Changing a nanobody against Giardia ClpB

The target was the ATP-dependent Clp protease ATP-binding subunit ClpB from Giardia intestinalis.

Target sequence: MSSQNRVAEFLQVRNQLESNYKDSRGRLKGLVDELSNLKQRAKDCLKKHDREGAKRYLYRMHDIRRQTDLLVMVIKKQQTLISEMDAKLSHVQS

Starting nanobody, numbered sequentially along the chain: EVQLVESGGGLVQPGRSLTLSCAASGFTSPPLAMGWYRQAPGKQRELVAAINSDVTRYADSVKGRFTISRDNAKNSIYLQMNSLRPEDTALYYCAALSEISGRLYLYWGQGTQVTVSS

Co-folded model of the target and the binder:
Amino acid sequence: MSSQNRVAEFLQVRNQLESNYKDSRGRLKGLVDELSNLKQRAKDCLKKHDREGAKRYLYRMHDIRRQTDLLVMVIKKQQTLISEMDAKLSHVQS
Amino acid sequence: EVQLVESGGGLVQPGRSLTLSCAASGFTSPPLAMGWYRQAPGKQRELVAAINSDVTRYADSVKGRFTISRDNAKNSIYLQMNSLRPEDTALYYCAALSEISGRLYLYWGQGTQVTVSS
């Protein structure tokens, strides 16, 4: 009874962490999609010989890449924590 | 007001070491991740190392030579740079990724210069 309550609380924390992980992956996907969109816009500018427009899109892409560098680290930590919690659940429930 | 303050840059000979420090203040909640970037003349700013808690990432060009670390009590990160090479010459920036109301924000320091030359 008390053991089941502790397991239920542990699972609630683990499920929240997995939800945060899914949110972080969704944000990463959004950034990757925007990079693809900006790449196409920059190509269109170059075809029209609009160098200043292309530069603006390229600067935006570099900023997004810098954000993805750090977001990947957040996702790696979330994955590690979930794995550690799953290992602990395996020991408790066995 | 968010501030990232780098220190520890300087002029050193090849093969020597430096330690960079970055003190973070003014964040309403802890940054999701922090890292070091560098920008050499004529080049784009590139990731050198990043950390959140005990998980780290390094650029291939610095693996085995540079070590990033974090002091949570001081809200600071450090970059130990060993076996420095002339190609490590750059302006080094501290960066922090935060989330405010569901949006991501990337903050930068003003940078500290590292020059590796004979």
């Amino acid at each position: 009874m008390s053991s089941q309550n502790r397991v239920a609380e542990f699972l609630q924390v683990r499920n929240q962490l997995e939800s945060n992980y899914k949110d972080s992956r969704g944000r990463l996907k959004g950034l990757v999609d925007e990079l693809s969109n900006l790449k196409q816009r920059a190509k269109d500018c170059l075809k029209k010989h609009d160098r200043e427009g292309a530069k603006r899109y390229l600067y935006r892409m570099h900023d997004i890449r810098r954000q993805t560098d750090l977001l990947v680290m957040v996702i790696k930590k979330q994955q590690t924590l979930i794995s550690e919690m799953d290992a602990k659940l395996s020991h408790v429930q066995s | 007001e968010v501030q990232l303050v780098e220190s520890g840059g300087g002029l050193v000979q090849p093969g020597r070491s430096l330690t960079l420090s970055c003190a973070a203040s003014g964040f309403t909640s802890p940054p999701l991740a922090m890292g070091w970037y560098r920008q050499a003349p004529g080049k784009q700013r590139e990731l050198v190392a990043a950390i959140n808690s005990d998980v780290t990432r390094y650029a291939d060009s610095v693996k085995g030579r540079f070590t990033i670390s974090r002091d949570n009590a001081k809200n600071s990160i450090y970059l130990q740079m060993n076996s420095l090479r002339p190609e490590d010459t750059a302006l080094y920036y501290c960066a922090a990724l935060s989330e405010i109301s569901g949006r991501l924000y990337l903050y930068w320091g003003q940078g500290t210069q590292v020059t590796v030359s004979s």

Every structure and every shift in binding described here was computed by a model, not measured.

We begin with L106K, in the binder's CDR3, where the leucine lay against the target's Arg66 and Gln67. Predicted affinity after this change stood far below that of the starting design, our baseline. The mutant could not be placed reliably on the target. A likely reason was that lysine brought a positive charge up to Arg66 while giving up a nonpolar contact.

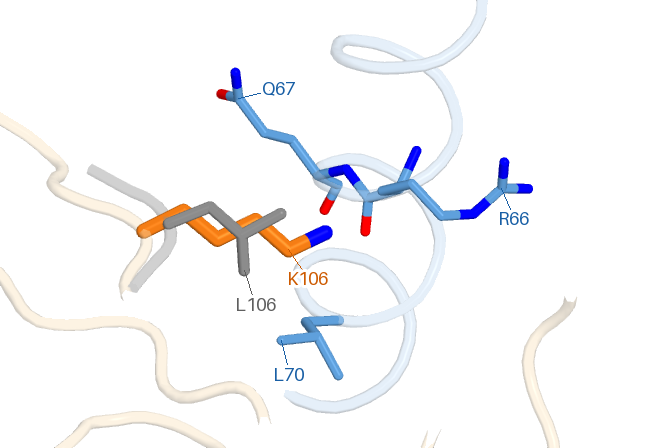
L106K laid onto the earlier pose, with the old side chain gray, the new one orange, and target residues Arg66, Gln67 and Leu70 blue. Here and below, any dashes link polar atoms that lie close in one sampled model; only those that persist from model to model count as bonds in the text.

In CDR1, L32V shortened a leucine that touched the target's Val74. The computed verdict for binding was essentially no change, so the baseline stayed. Valine still reached Val74, which may explain the tolerance, although the binder's Val55 lost contact with target Lys76.

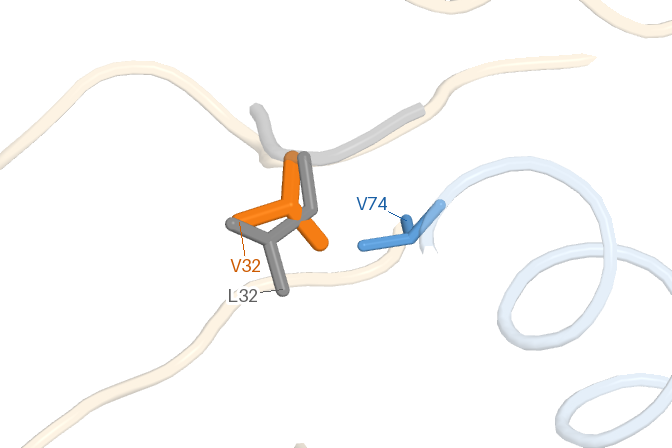
L32V beside the target's Val74.

Also in CDR1, G35Y put an aromatic ring on a glycine that only grazed the target's Leu70. The substitution reduced predicted affinity. No dependable pose emerged, so we can only infer that there was too little room for tyrosine so close to the target helix.

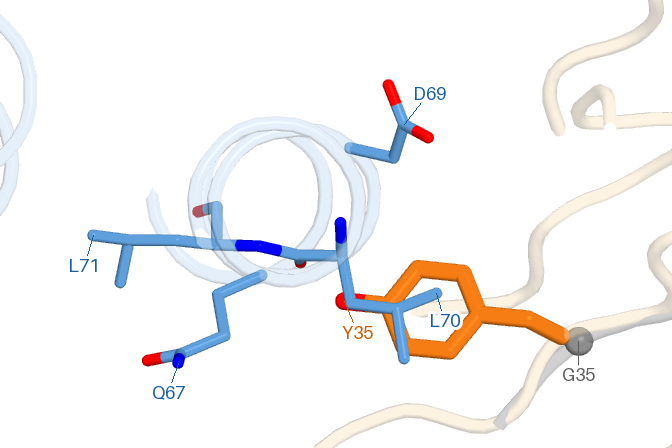
G35Y laid onto the earlier pose, with target Gln67, Asp69, Leu70 and Leu71.

Over in CDR2, D54L replaced an aspartate that formed a salt bridge with the target's Lys77. Modelled binding came out stronger, and this mutant became the baseline. Leucine rested against target Lys77 and Leu81, while the binder's Ala33 lost touch with target Leu70. An exposed salt bridge is often worth little in water, and covering the lysine's carbon chain and a nearby leucine probably paid better.

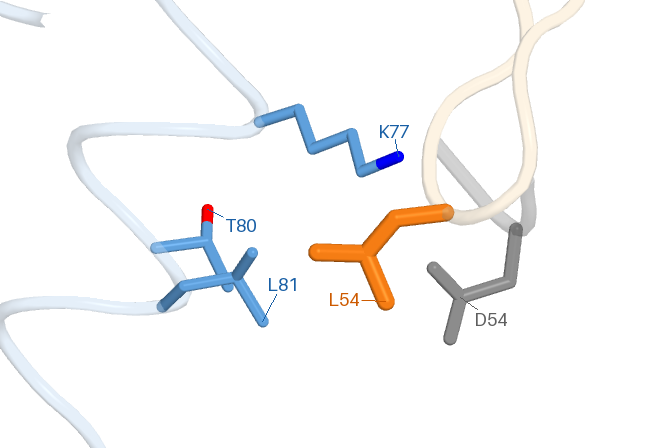
D54L with the target's Lys77, Thr80 and Leu81.

The next mutant combined L32I and L104W. The binder's Leu32 had touched target Val74, and its Leu104, in CDR3, had touched target Arg27 and Leu71. Predicted binding was far worse than the baseline's. With no trustworthy pose, there were no contacts to explain why. The bulky tryptophan may have been hard to fit, but neither change was tested alone.

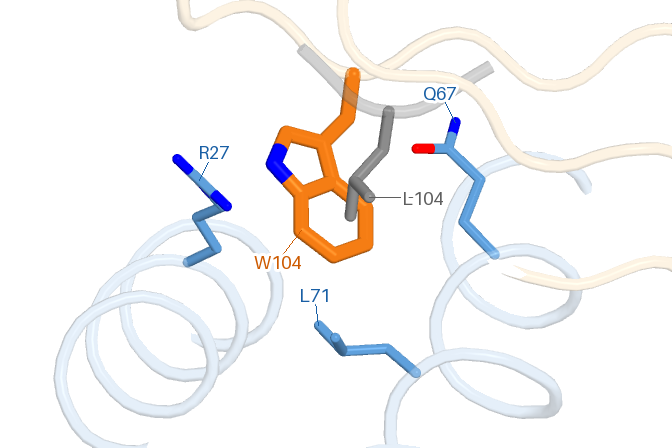
L104W with the target's Arg27, Gln67 and Leu71.

A50K altered a CDR2 alanine that sat against the target's Met73. This mutant was predicted to lose a great deal of affinity. Its position on the target was uncertain, and presumably a long, charged side chain did not suit a spot where a methyl group had met methionine.

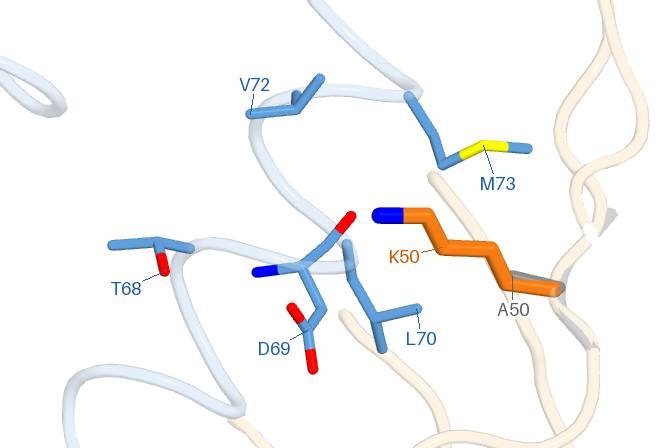
A50K laid onto the earlier pose, near target Asp69, Leu70, Val72 and Met73.

L54V trimmed the CDR2 leucine that contacted the target's Lys77 and Leu81. Predicted affinity stood above that of the baseline, and the valine was carried forward. It kept the Lys77 contact and met target Thr80 in place of Leu81. A compact nonpolar group may have fitted this stretch of helix more comfortably, though the contacts alone did not settle that.

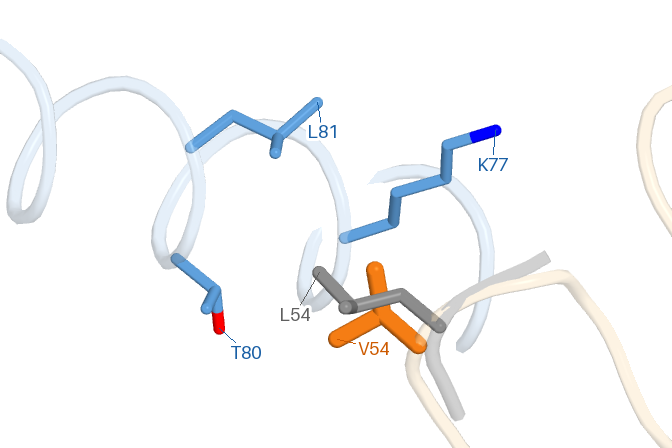
L54V with the target's Lys77, Thr80 and Leu81.

R57G removed a CDR2 side chain that made a salt bridge with the target's Asp69, hydrogen-bonded to that residue's backbone and leaned on target Met73. The computed verdict was a large improvement in binding, making this the baseline.

Glycine itself only skimmed target Met73 and Lys77, but the whole binder shifted. Its Leu32 moved from target Val74 to Arg27, and its Ala33 regained target Leu70. There were apparent costs in the framework: Tyr37 lost a hydrogen bond to target Asp69, Gln44 stopped resting on target His62, and Arg45 came near the like charge of target Arg66. The long arginine at position 57 had probably held the binder away from a better overall fit, however attractive its own contacts looked.

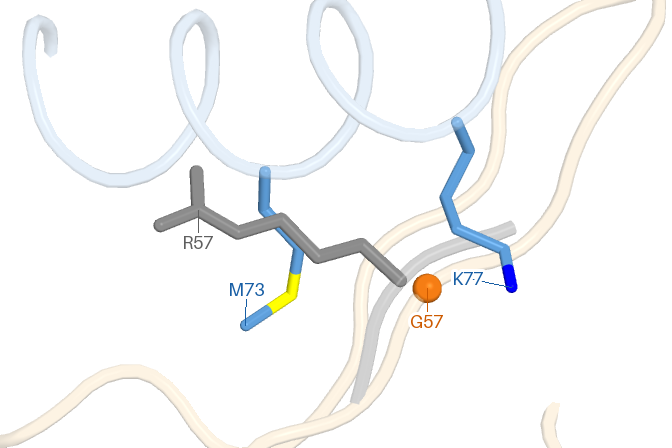
R57G with target Met73 and Lys77, the old binder laid onto the new pose.

L32H changed the CDR1 leucine that now lay along the target's Arg27. Modelled binding came out weaker than for the baseline. Yet histidine kept that contact and hydrogen-bonded to target Asp23, Ser24 and Arg27, while the binder's Ser53 and Val54 both reached target Asn20. The new bonds may not have repaid the cost of pulling polar groups out of water.

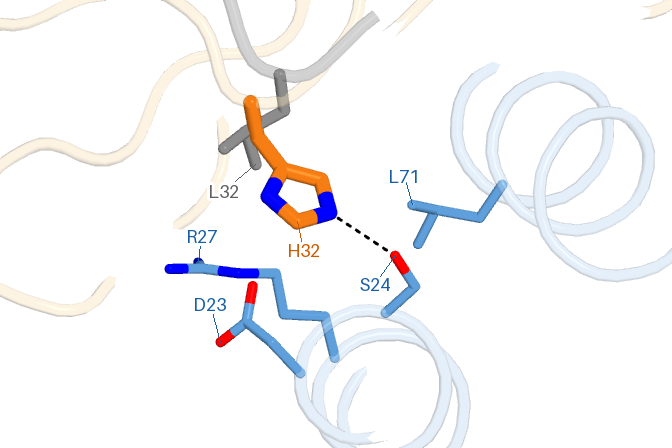
L32H with the target's Asp23, Ser24, Arg27 and Leu71.

L32E and I51F came together, one replacing the same leucine on target Arg27, the other a CDR2 isoleucine that scarcely reached target Val74. Predicted binding was worse than the baseline's. Glutamate formed a salt bridge with Arg27, the phenylalanine stayed marginal, and the binder's Val54 picked up target Asn20. The result fitted a preference for a nonpolar residue at position 32, but the phenylalanine could also have contributed.

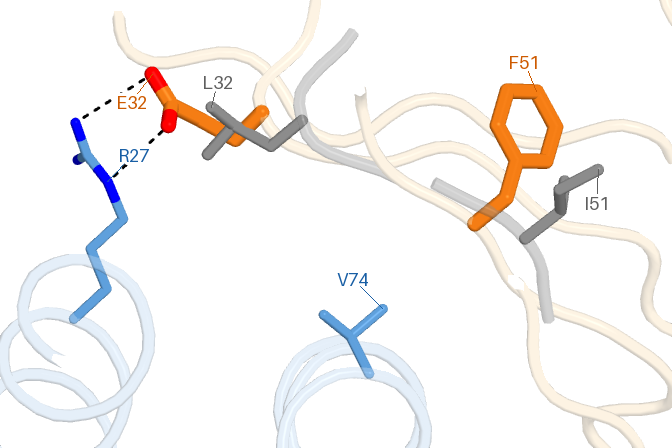
L32E and I51F with the target's Arg27 and Val74.

Another pair, N52D and V54F, lay within CDR2. In the shifted pose, the binder's Asn52 touched target Val74, and its Val54 touched target Leu17 and Gln78. This mutant gained predicted affinity and became the baseline. Aspartate kept Val74 and added a hydrogen bond to Gln78, while phenylalanine spread over target Gln16, Leu17 and Asn20. The binder's Val55 also gained target Leu81, and its Leu97 gained target Leu70. Either the broader ring or the new bond could have helped, and this mutant alone could not separate them.

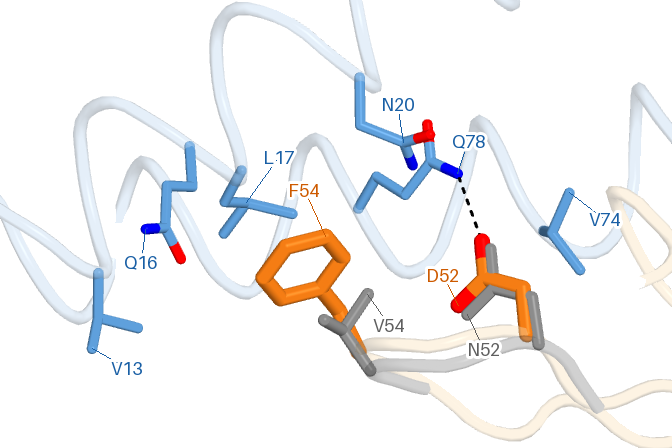
N52D and V54F with target Val13, Gln16, Leu17, Asn20, Val74 and Gln78.

Staying in CDR2, I51L and F54Y changed the isoleucine at the fringe of target Val74 and the ring covering target Gln16, Leu17 and Asn20. Predicted affinity stood level with that of the baseline, and neither change was kept. Both new residues made their predecessors' contacts, although the binder's Asp52 slipped off Val74. The added hydroxyl seemed to offer little.

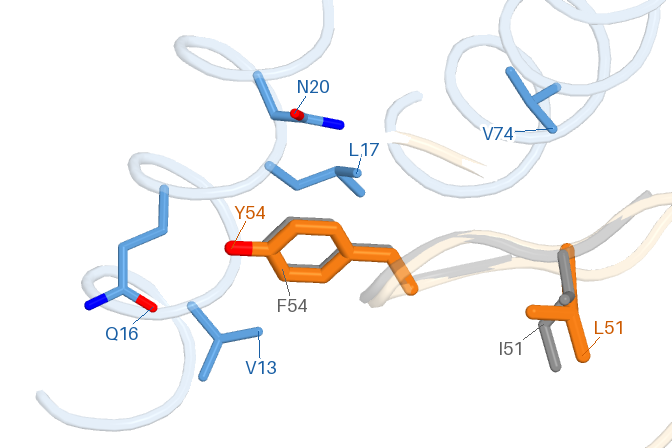
I51L and F54Y with target Val13, Gln16, Leu17, Asn20 and Val74.

F54I exchanged that same ring, on target Gln16, Leu17 and Asn20, for a branched side chain. The computed verdict for binding was no real change, so phenylalanine stayed. Isoleucine held Gln16 and Leu17, and the binder's Ser53 hydrogen-bonded to Asn20, while its Asp52 and Val55 lost target Val74 and Leu81, respectively. Apparently a sizeable hydrophobic group served here without having to be aromatic.

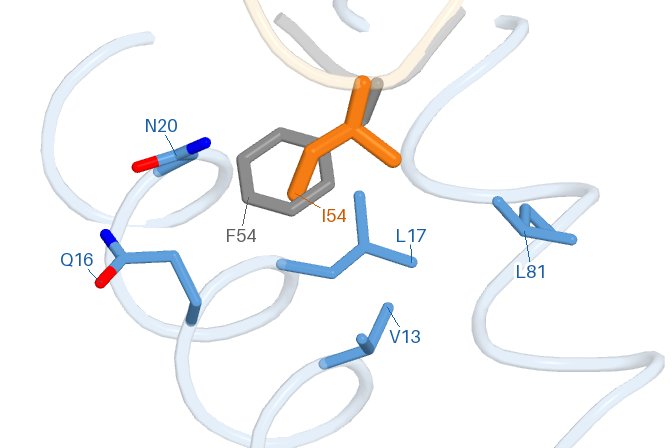
F54I with the target's Val13, Gln16, Leu17, Asn20 and Leu81.

L32D and V55L replaced the CDR1 leucine on target Arg27 and a CDR2 valine nestled among target Val74, Lys77, Gln78 and Leu81. Together they sharply reduced predicted affinity. The new aspartate formed a salt bridge with Arg27 but no longer lay along it. The new leucine missed Leu81, and the binder's Asp52 lost both Val74 and its hydrogen bond to Gln78. Lost nonpolar contact at position 32, crowding at position 55, or both could have been responsible.

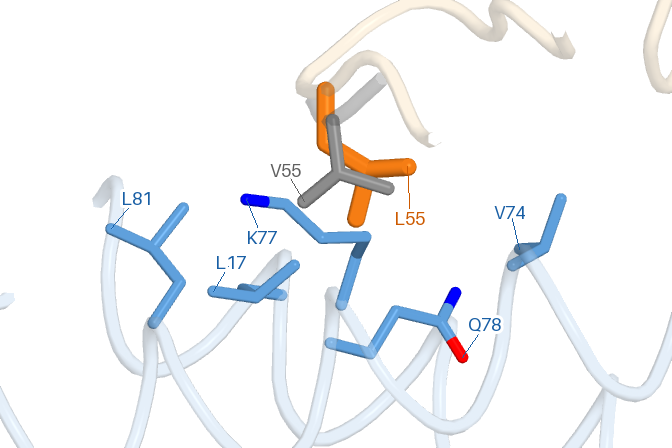
V55L with the target's Leu17, Val74, Lys77, Gln78 and Leu81.

G57A added a methyl group to the CDR2 glycine that just brushed target Met73 and Lys77. Modelled binding came out about equal to the baseline, which kept its glycine. Alanine made fuller contact with both residues, and the backbone of the binder's Thr56 hydrogen-bonded to Lys77, but its Val55 lost target Leu81. The position appeared to need smallness more than glycine specifically.

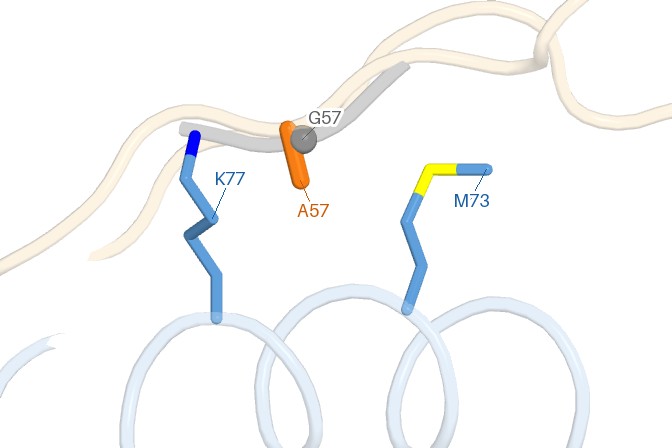
G57A with the target's Met73 and Lys77.

Back in CDR3, L106I reshaped the leucine against the target's Arg66 and Gln67. Predicted binding was on par with the baseline, and leucine was retained. Isoleucine preserved both contacts. Set beside the lysine result, this suggested that nonpolar character mattered more here than the exact branching.

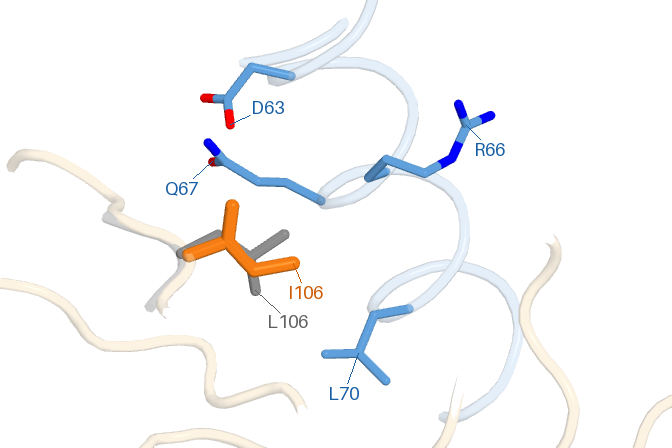
L106I with the target's Asp63, Arg66, Gln67 and Leu70.

Y58L replaced a CDR2 tyrosine that made only glancing contact with the target's Met73. The mutant kept its predicted affinity and was not carried forward. Leucine was just as peripheral, so this side chain probably contributed little to the interface.

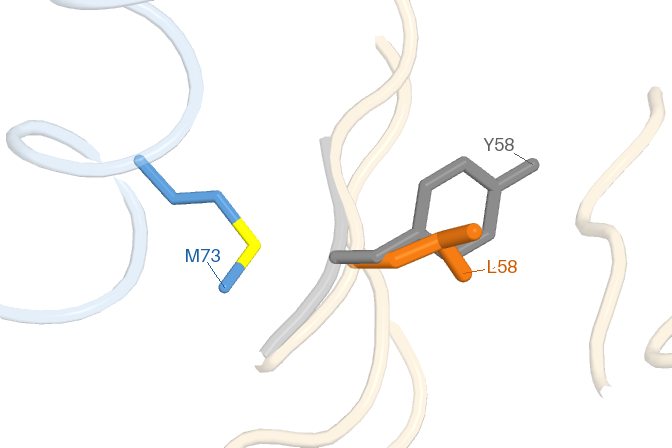
Y58L beside the target's Met73.

L97F enlarged a CDR3 leucine seated against the target's Gln67, Leu70 and Leu71. Computed affinity stood level with that of the baseline, which remained in place. The ring touched the same residues. Elsewhere, the binder's Tyr37 gained target Leu70 and its Phe54 gained target Val13, while its Ala33 lost Leu70 and its Asp52 lost target Val74. Those small adjustments may have cancelled out.

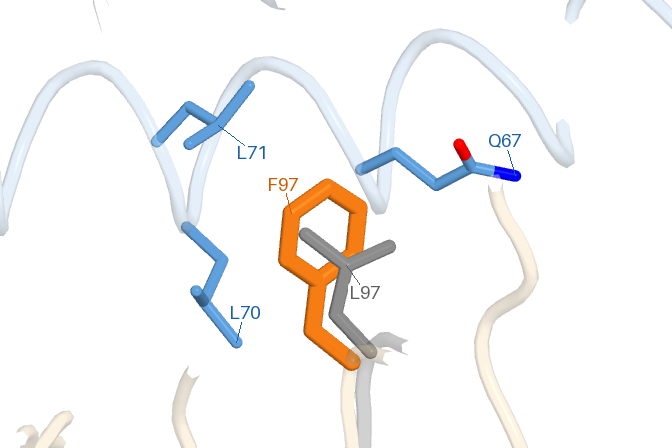
L97F with the target's Gln67, Leu70 and Leu71.

D52N restored the original CDR2 asparagine where aspartate touched target Val74 and hydrogen-bonded to target Gln78. The substitution was neutral for predicted affinity, and aspartate stayed. Asparagine made the same contacts, so the charge seemed dispensable. This also pointed to V54F as the likely source of the gain when the two positions changed together.

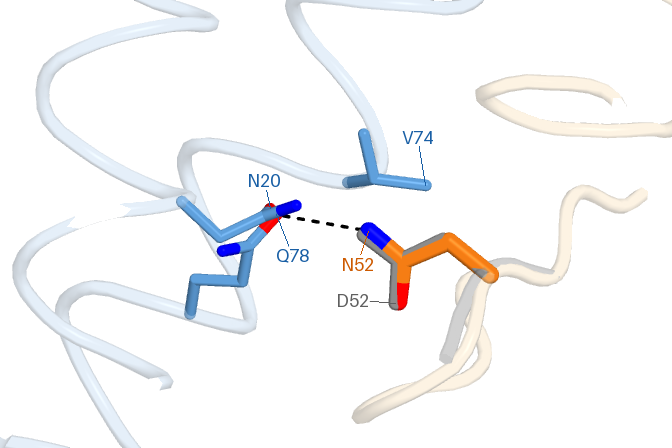
D52N with the target's Asn20, Val74 and Gln78.

The best design overall therefore differed from the start by N52D, D54F and R57G. Its interface was modelled with confidence, and its predicted binding was far better than that of the starting nanobody.

Final sequence: EVQLVESGGGLVQPGRSLTLSCAASGFTSPPLAMGWYRQAPGKQRELVAAIDSFVTGYADSVKGRFTISRDNAKNSIYLQMNSLRPEDTALYYCAALSEISGRLYLYWGQGTQVTVSS

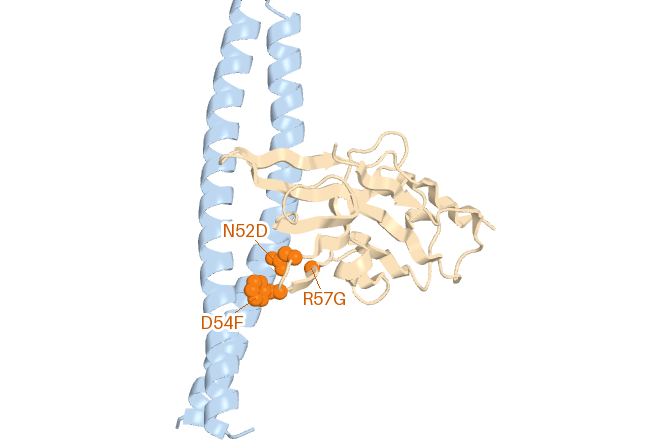
The whole final complex, with the target pale blue, the binder pale orange, and the side chains changed by N52D, D54F and R57G as orange spheres.

So what did this target want from a binder? The predictions favored mostly nonpolar side chains fitted closely to its helices. The gains came from CDR2, with glycine or alanine at position 57 and a sizeable hydrophobic residue, such as phenylalanine or isoleucine, at position 54 against target Gln16 and Leu17. They also favored leucine at position 32 along target Arg27, and accepted leucine or isoleucine at 106 by target Arg66, leucine or phenylalanine at 97 over target Leu70 and Leu71, and aspartate or asparagine at 52 bonding to target Gln78.

Around these, the binder's Ala50 met target Met73, and its Val55 sat among target Val74, Lys77, Gln78 and Leu81. In CDR3, Glu99 formed a salt bridge with target Arg27, and Leu104 touched target Arg27 and Leu31. Framework residues Tyr37, Arg45 and Trp108 held target Arg66, while framework Leu47 covered target Asp69, Leu70 and Met73. Of this supporting group, only Ala50 was changed on its own, so the needs of the others remained less certain.

The predictions argued against lysine at binder positions 50 and 106, tyrosine at 35, arginine at 57 and probably polar residues at 32. Tryptophan at 104 and leucine at 55 were suspect, though each was seen only in a pair. Above all, an extra salt bridge or hydrogen bond was a poor guide to predicted affinity, which seemed to depend more on how well each side chain's size and nonpolar surface suited its place.